# Editing a nanobody against a RelE/ParE family toxin

The target was a Bacteroidota protein of the RelE/ParE family, toxins of type II toxin-antitoxin systems.

Target sequence: MKSGFNIIWSDEAKNNLLCIIDYFETNWNEKGLRNFFEKFEKTLQLISQNPQIFRLTNKRKNVRKCVFSKQTSIYYKFENNKVYLITLFDNRQNPKRLKILKVK

Starting nanobody (VHH): QVQLQESGGGLVQAGGSLRLSCAASGRTFSVGNMAWFRQTPGKEREFVAAIGRRKGLMLYADSVKGRLTISRGNAKNTVSLQMNVLKPDDTAVYYCAATAKDDGDYRVYWGQGTQVTVSS

Predicted starting complex, target first:
């Protein structure tokens, strides 16, 4: 029955994903979006099944960092059989997109 | 200044179908991508599907691929989610989301949600 930790999305992580999708759409990069998301889903499965696999970050207590690509990192923590996605940091558009994500 | 309103939720037997709709109103000419998230009991919201404005690029979570279909209306201010072969695990509140440009900055807007309940 139990095959991994439940993934819990923060509001910030949900907004980050929407902005990443918008970045690819705006740049007419369908292949890039599909490749990004395919790898992203596989990475979430890996974290769900083995949440200790990536190293703790020094910046926040109990927060781990997955370097997903040269451009994107996934920050998360886990406890009580749950993985909490804190943020999806993408350095290509992240400063402007994060500034835009002031609304819920 | 975009408002989103979901509709089409309800109770359905396992194996059945529902079609959800979401309409954007207000300053809708700048609405970009539109998406669906869902929140199952005991969990936070999870991504379901998204559709872009320009080319209509579609993206689906693996858990719903082949069963759910996102589509966008001709005026691009509506999005629908056709839900087929529904399972009890699909029981959730479904939320519509949209990006929109507001004075040069993009914002993300969320609807209030519509309940989908799939009975066994």
């Amino acid at each position: 029955m139990k095959s991994g930790f439940n993934i819990i999305w923060s509001d910030e992580a949900k907004n980050n994903l929407l902005c990443i999708i918008d970045y690819f759409e705006t740049n007419w990069n369908e292949k890039g979006l599909r490749n990004f998301f395919e790898k992203f889903e596989k990475t979430l499965q890996l974290i769900s099944q083995n949440p200790q696999i990536f190293r703790l970050t020094n910046k926040r207590k109990n927060v781990r960092k997955c370097v997903f690509s040269k451009q994107t990192s996934i920050y998360y923590k886990f406890e009580n059989n749950k993985v909490y996605l804190i943020t999806l940091f993408d350095n290509r558009q992240n400063p402007k997109r994060l500034k835009i994500l002031k609304v819920k | 200044q975009v408002q989103l309103q979901e509709s089409g939720g309800g109770l359905v037997q396992a194996g059945g179908s529902l079609r959800l709709s979401c309409a954007a109103s207000g300053r809708t000419f700048s609405v970009g991508n539109m998406a669906w998230f869902r929140q199952t009991p005991g969990k936070e919201r999870e991504f379901v599907a998204a559709i872009g404005r320009r080319k209509g690029l579609m993206l689906y979570a693996d858990s719903v691929k082949g069963r759910l279909t996102i589509s966008r209306g001709n005026a691009k201010n509506t999005v629908s989610l056709q839900m087929n072969v529904l399972k009890p695990d699909d029981t959730a509140v479904y939320y519509c989301a949209a990006t929109a440009k507001d004075d040069g900055d993009y914002r993300v807007y969320w609807g209030q949600g519509t309940q989908v309940t799939v009975s066994s």

The site was a largely helical face of the toxin, mixing nonpolar residues (L17, L18, I21, L33, F37) with charged ones (K14, D22, E25, E30, E41), beside a strand carrying I8 and W9. Numbering is sequential along each chain and follows no antibody scheme. All structures and binding changes were computed, not observed in experiments. Each design was made from and compared with the working design, the best up to that point.

## Design 1: G32R, M58K and K101R

G32R, M58K and K101R together improved predicted affinity over the starting nanobody. In CDR1, G32 had made no steady contact, whereas R32 formed a salt bridge with target D22 and a hydrogen bond to target T26. Neither K58 in CDR2 nor R101 in CDR3 engaged the toxin steadily. A long cation reaching an acidic patch was a plausible explanation, although no edit was tested alone. This became the working design.

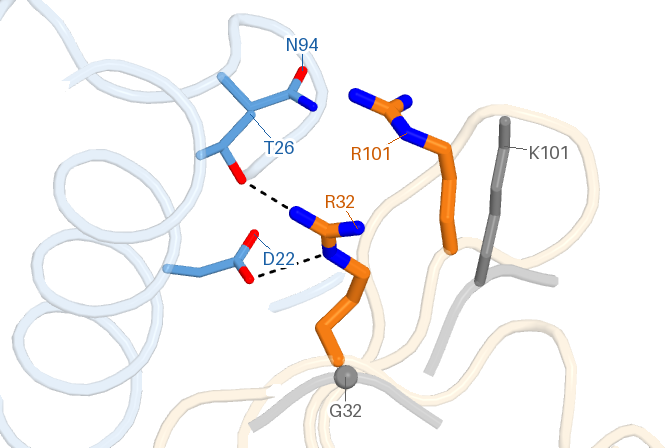
G32R and K101R near target D22, T26 and N94, with old side chains in gray, new ones in orange and target residues in blue. In every panel, a dashed line is a polar contact in that particular model; a bond that most other predictions lack is treated as absent in the text.

## Design 2: R54K, L57I and Y106F

The R54K, L57I and Y106F variant was expected to bind on par with the working design. In CDR2, K54 lost the arginine's hydrogen bond to the target T26 backbone, and I57 no longer reached target L33. In CDR3, F106 lacked the hydroxyl that had bonded to target D22, but added packing on target C19. Binder R101 gained a salt bridge with D22, so losses and gains may have balanced. The edits were not kept.

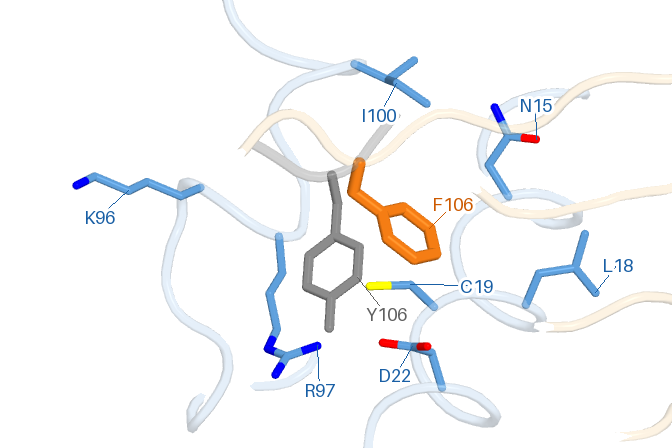
Y106F with target residues including L18, C19 and D22.

## Design 3: K55S, G56N and L59F

After K55S, G56N and L59F in CDR2, predicted affinity stood below that of the working design. No reliable binding pose emerged. Previously, the backbone at binder positions 55 and 56 had bonded to target E25, and L59 had rested on target I21, L33 and F37. Replacing the flexible glycine or enlarging the leucine could have disturbed this fit, but the effects were not separable. All three edits were dropped.

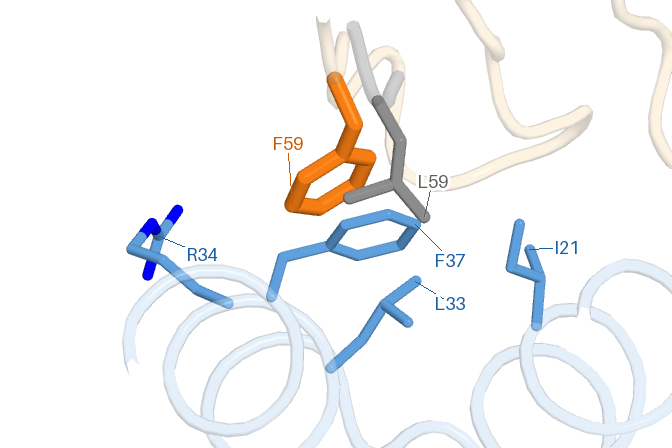
L59F with target I21, L33, R34 and F37.

## Design 4: T99S

The likely effect of T99S was that binding became neither stronger nor weaker. T99 in CDR3 had packed on target L18, which serine, a methyl group smaller, only grazed. That packing apparently contributed little, and threonine was retained.

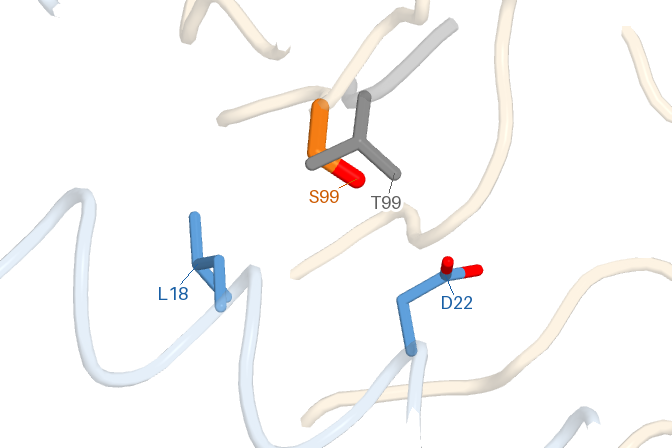
T99S with target L18 and D22.

## Design 5: G52A

The computed result for G52A was a loss of affinity. G52 in CDR2 had lightly touched target E25, and the alanine variant could not be placed with confidence. The added methyl may not have suited the loop as it sat in this particular design. The edit was set aside.

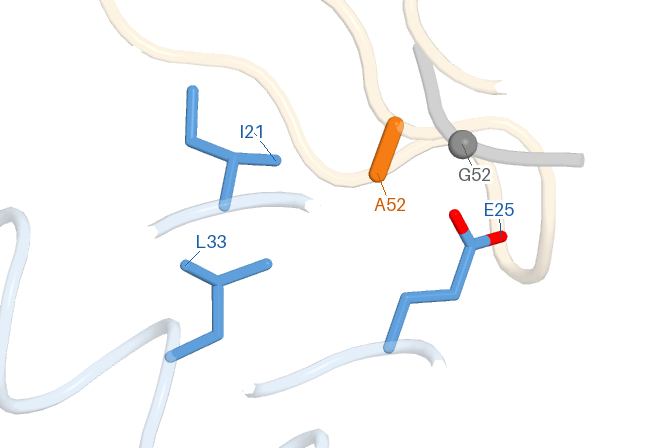
G52A with target I21, E25 and L33.

## Design 6: K55Y, T99N and Y106M

K55Y, T99N and Y106M improved on the working design in modelled affinity. Y55 kept the backbone hydrogen bond to target E25 and added packing there, while giving up the lysine's bond to the target W28 backbone. N99 still packed on target L18, and M106 traded the tyrosine's contacts with target D22 for packing on target C19.

The pose shifted, bringing binder R53 and R54 into new contacts with E25. A closer CDR2 fit around that glutamate may have helped, but no single edit could be credited. This became the working design.

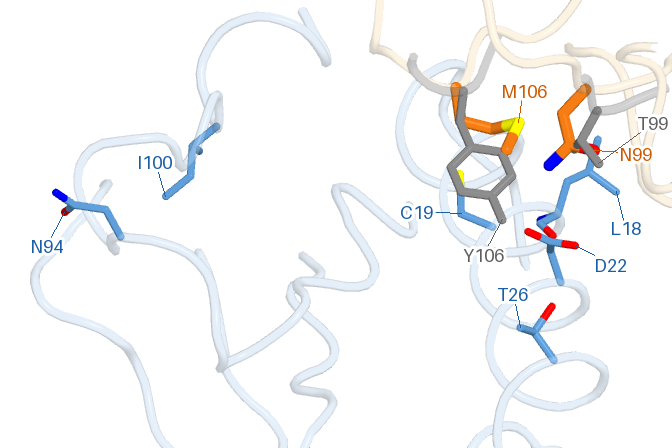
Y106M and T99N with target residues including L18, C19 and D22.

## Design 7: N33Y, R53P and A98E

The N33Y, R53P and A98E variant was predicted to bind far more weakly than the working design. It yielded no dependable pose. N33 in CDR1 had bonded to the target L18 backbone, the R53 backbone had bonded to target E25, and A98 in CDR3 had grazed L18. Tyrosine added bulk, proline removed a backbone NH, and glutamate put charge near a nonpolar residue. Any of these could have been responsible, and none was kept.

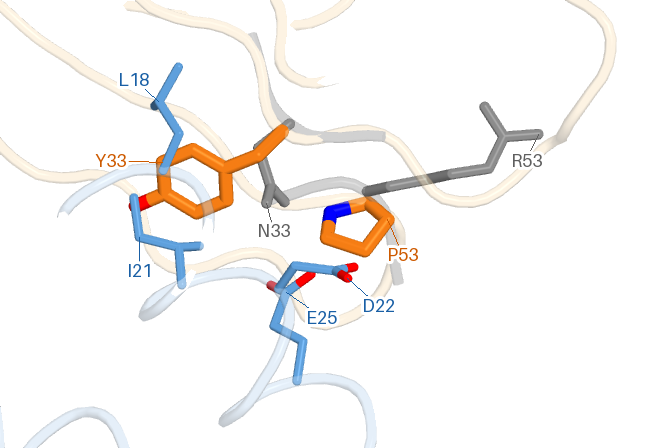
N33Y and R53P, laid onto the earlier design's pose, with target L18, I21, D22 and E25.

## Design 8: Y55L

Modelled affinity after Y55L fell below that of the working design. Leucine preserved the backbone hydrogen bond to target E25 but not the packing against it, and binder M106 lost contact with target C19. The broad tyrosine ring probably covered this surface better than a short, branched chain. Y55 was retained.

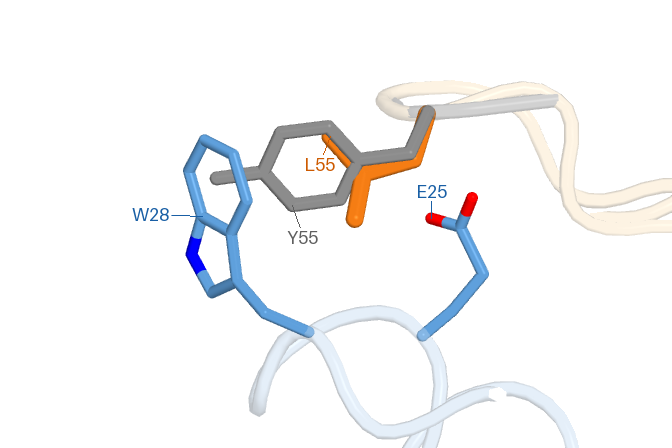
Y55L with target E25 and W28, the old binder laid onto the new pose.

## Design 9: L59Y

The predicted effect of L59Y was that binding became much weaker. L59 had packed on target I21 and F37, whereas tyrosine contacted I21 and L33. The backbone bonds from binder G56 and L57 to target E25 disappeared, as did packing of binder N99 on target L18. The larger, hydroxyl-bearing ring seemed to fit this nonpolar patch poorly and to displace its neighbors. Leucine stayed.

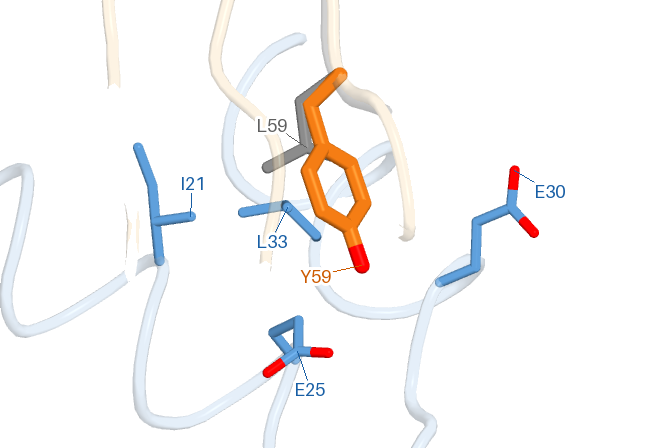
L59Y with target I21, E25, E30 and L33, the old binder laid onto the new pose.

## Design 10: G52R

The prediction for G52R was a large loss of affinity. Glycine had sat at the edge of contact with target I21 and E25, and no credible pose was found with arginine. Although its charge complemented E25, the side chain was probably too large for the space. The edit was discarded.

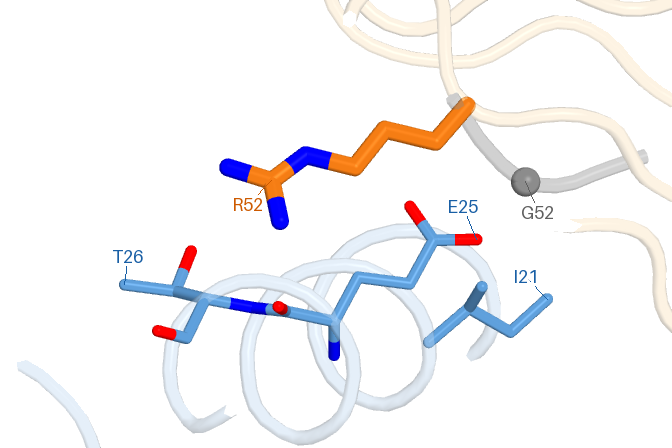
G52R with target I21, E25 and T26.

## Design 11: N99S

N99S produced no real departure from the working design in predicted affinity. Serine only brushed target L18, on which asparagine had packed. The pose shifted, and the backbone bonds from binder positions 55 to 57 to target E25 were lost, while binder R32 gained a salt bridge with E25. These changes may have offset each other. N99 was retained.

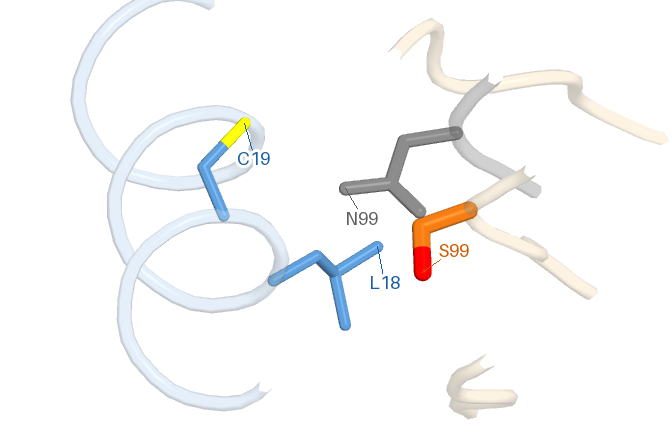
N99S with target L18 and C19.

## Design 12: Y55F, L57F and N99S

The Y55F, L57F and N99S variant was expected to bind more weakly than the working design. F55 extended its packing to target N29 and E30. F57 left E30, packed on target L33, R34 and F37, and lost its backbone bond to target E25, while S99 again made little contact with target L18.

Since N99S alone had been neutral, the phenylalanines were the likelier cause, though the contacts did not clearly explain the decline. The edits were dropped.

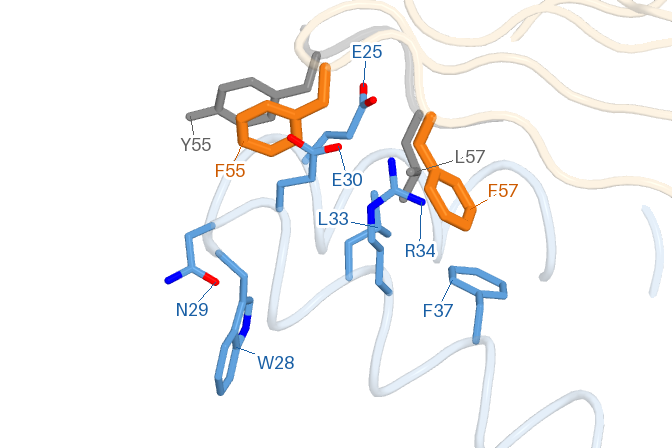
L57F and Y55F with target residues including E25, N29, E30, L33, R34 and F37.

## Design 13: L57I

After L57I, computed affinity stood level with that of the working design. Isoleucine kept the backbone bond to target E25 and the packing on target E30, and exchanged contact with target L33 for packing on E25. A similarly sized aliphatic side chain appeared to serve equally well. L57 was left in place.

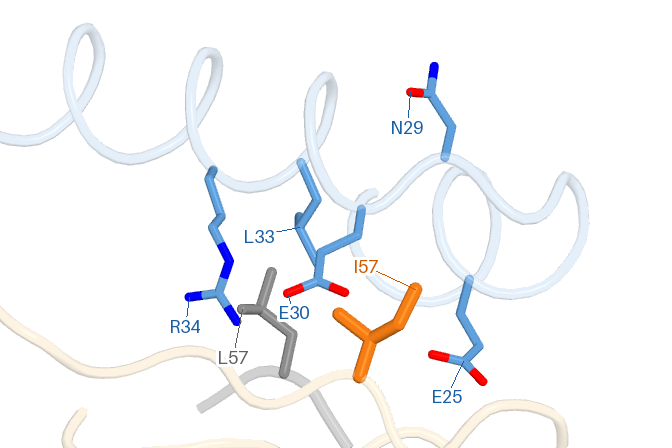
L57I with target E25, N29, E30, L33 and R34.

## Design 14: G52A

The modelled effect of G52A on the current working design was that binding became much stronger. Alanine packed on target E25, which glycine had scarcely touched, and the pose shifted. Binder G56 and L57 lost their backbone bonds to E25, but in the framework, binder F37 gained packing on target W9 and binder E44 formed a salt bridge with target K82. Binder L59 now lay against target L17, F37, F40 and E41.

The same edit had lowered predicted affinity in design 5, before K55Y, T99N and Y106M were present. Those edits presumably allowed an arrangement in which the methyl group fitted. This became the working design.

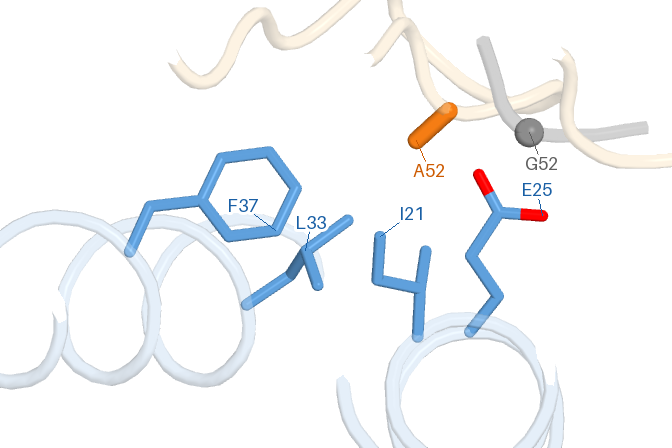
G52A with target I21, E25, L33 and F37.

## Design 15: L57D, L59V and M106K

The prediction for L57D, L59V and M106K was a large loss of affinity. L57 had packed on target E30, L33, R34 and F37, whereas aspartate touched only E30, placing like charges together. The shorter V59 contacted target L33 and F37 but no longer L17, F40 or E41. K106 lost the methionine's packing on target D22 and formed no steady salt bridge in its place. Repulsion and reduced nonpolar cover were plausible causes, and none of the edits was kept.

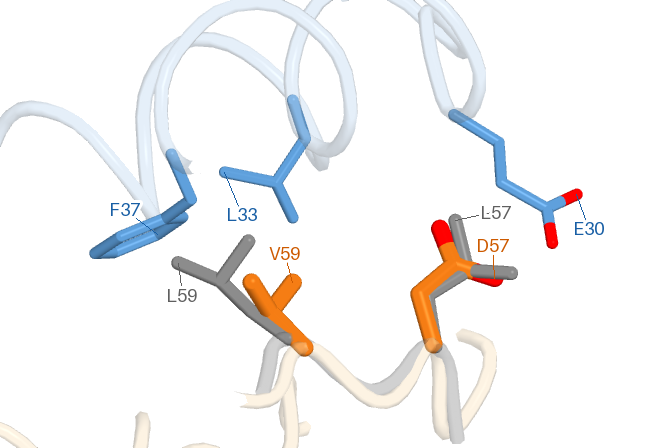
L59V and L57D with target E30, L33 and F37, the old binder laid onto the new pose.

## Design 16: L57T, N99S and V108P

L57T, N99S and V108P brought a steep decline in predicted affinity. T57 gained a hydrogen bond to target E30 but lost target F37. S99 lost the hydrogen bond that asparagine made to the target L18 backbone in this pose, and P108 in CDR3 kept contact with target N15 but not L18. Binder L59 also withdrew from target L17, F40 and E41. The new polar contact apparently could not compensate for these combined losses, and the edits were dropped.

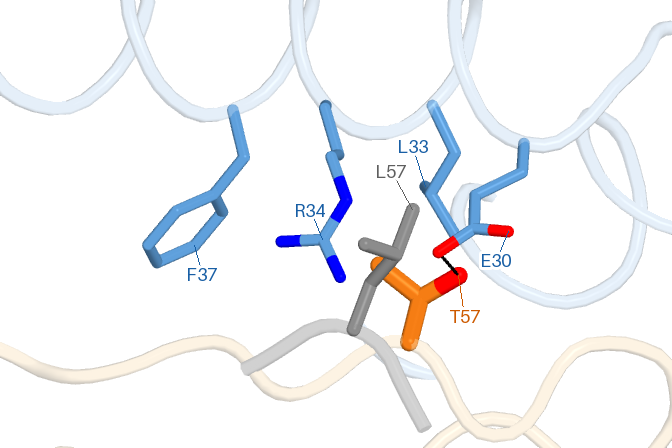
L57T with target E30, L33, R34 and F37.

## Design 17: R54S, Y55N and V108T

The R54S, Y55N and V108T variant was expected to bind far more weakly than the working design. Its pose could not be established with confidence. R54 had packed on and bonded to target E25, Y55 had packed on target E30, and V108 on target N15 and L18. Shortening the CDR2 side chains and making position 108 polar could each have eroded these contacts. The edits were not kept.

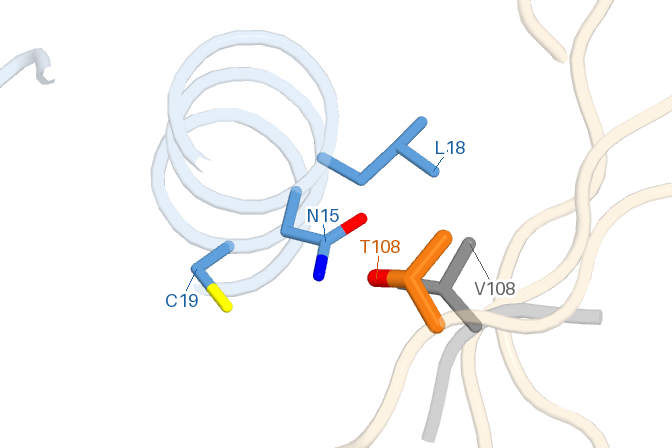
V108T with target N15, L18 and C19.

## The resulting nanobody

Design 14 was the best overall, carrying G32R, G52A, K55Y, M58K, T99N, K101R and Y106M. Its predicted binding was far stronger than that of the starting nanobody, and its interface was modelled with confidence.

Final sequence: QVQLQESGGGLVQAGGSLRLSCAASGRTFSVRNMAWFRQTPGKEREFVAAIARRYGLKLYADSVKGRLTISRGNAKNTVSLQMNVLKPDDTAVYYCAANARDDGDMRVYWGQGTQVTVSS

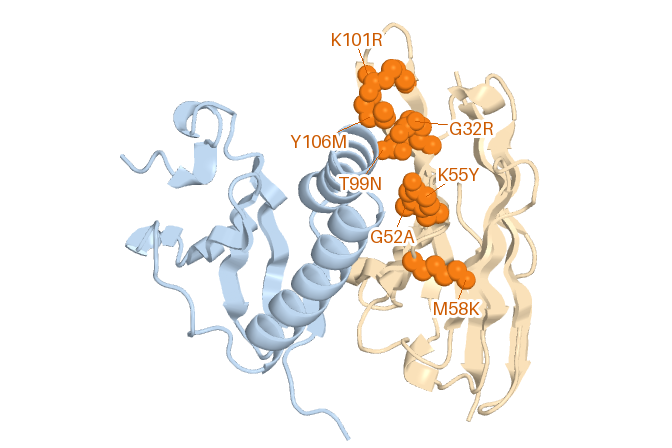
The whole final complex, with the target in pale blue, the binder in pale orange and side chains that differ from the start as orange spheres.

## What the predictions favored at this site

The predictions favored medium-sized aliphatic side chains over the target's nonpolar patch around L17, L33, F37 and F40. Leucine suited binder positions 57 and 59, and isoleucine was tolerated at 57 in an earlier pose. Around target E25 and E30, they favored backbone hydrogen bonds from binder positions 53 and 54, tyrosine over leucine at 55, and a small residue at 52. Alanine was preferred there only after K55Y, T99N and Y106M, so an edit can merit retesting once the pose has moved.

In the best model, binder R32 and R101 paired with target D22, while binder N99 and V108 covered target L18, although these residues' individual benefits were not established. The framework also carried much of the interface: binder F37 and F47 packed on target W9, and binder E44, R45 and K65 formed salt bridges with target K82, D11 and E41, respectively.

The clearest choices to avoid, according to the predictions, were arginine at binder position 52 and tyrosine at 59. Combined edits also argued, less directly, against an acidic or small polar residue at 57, proline at 53, and short polar side chains at 54 and 55.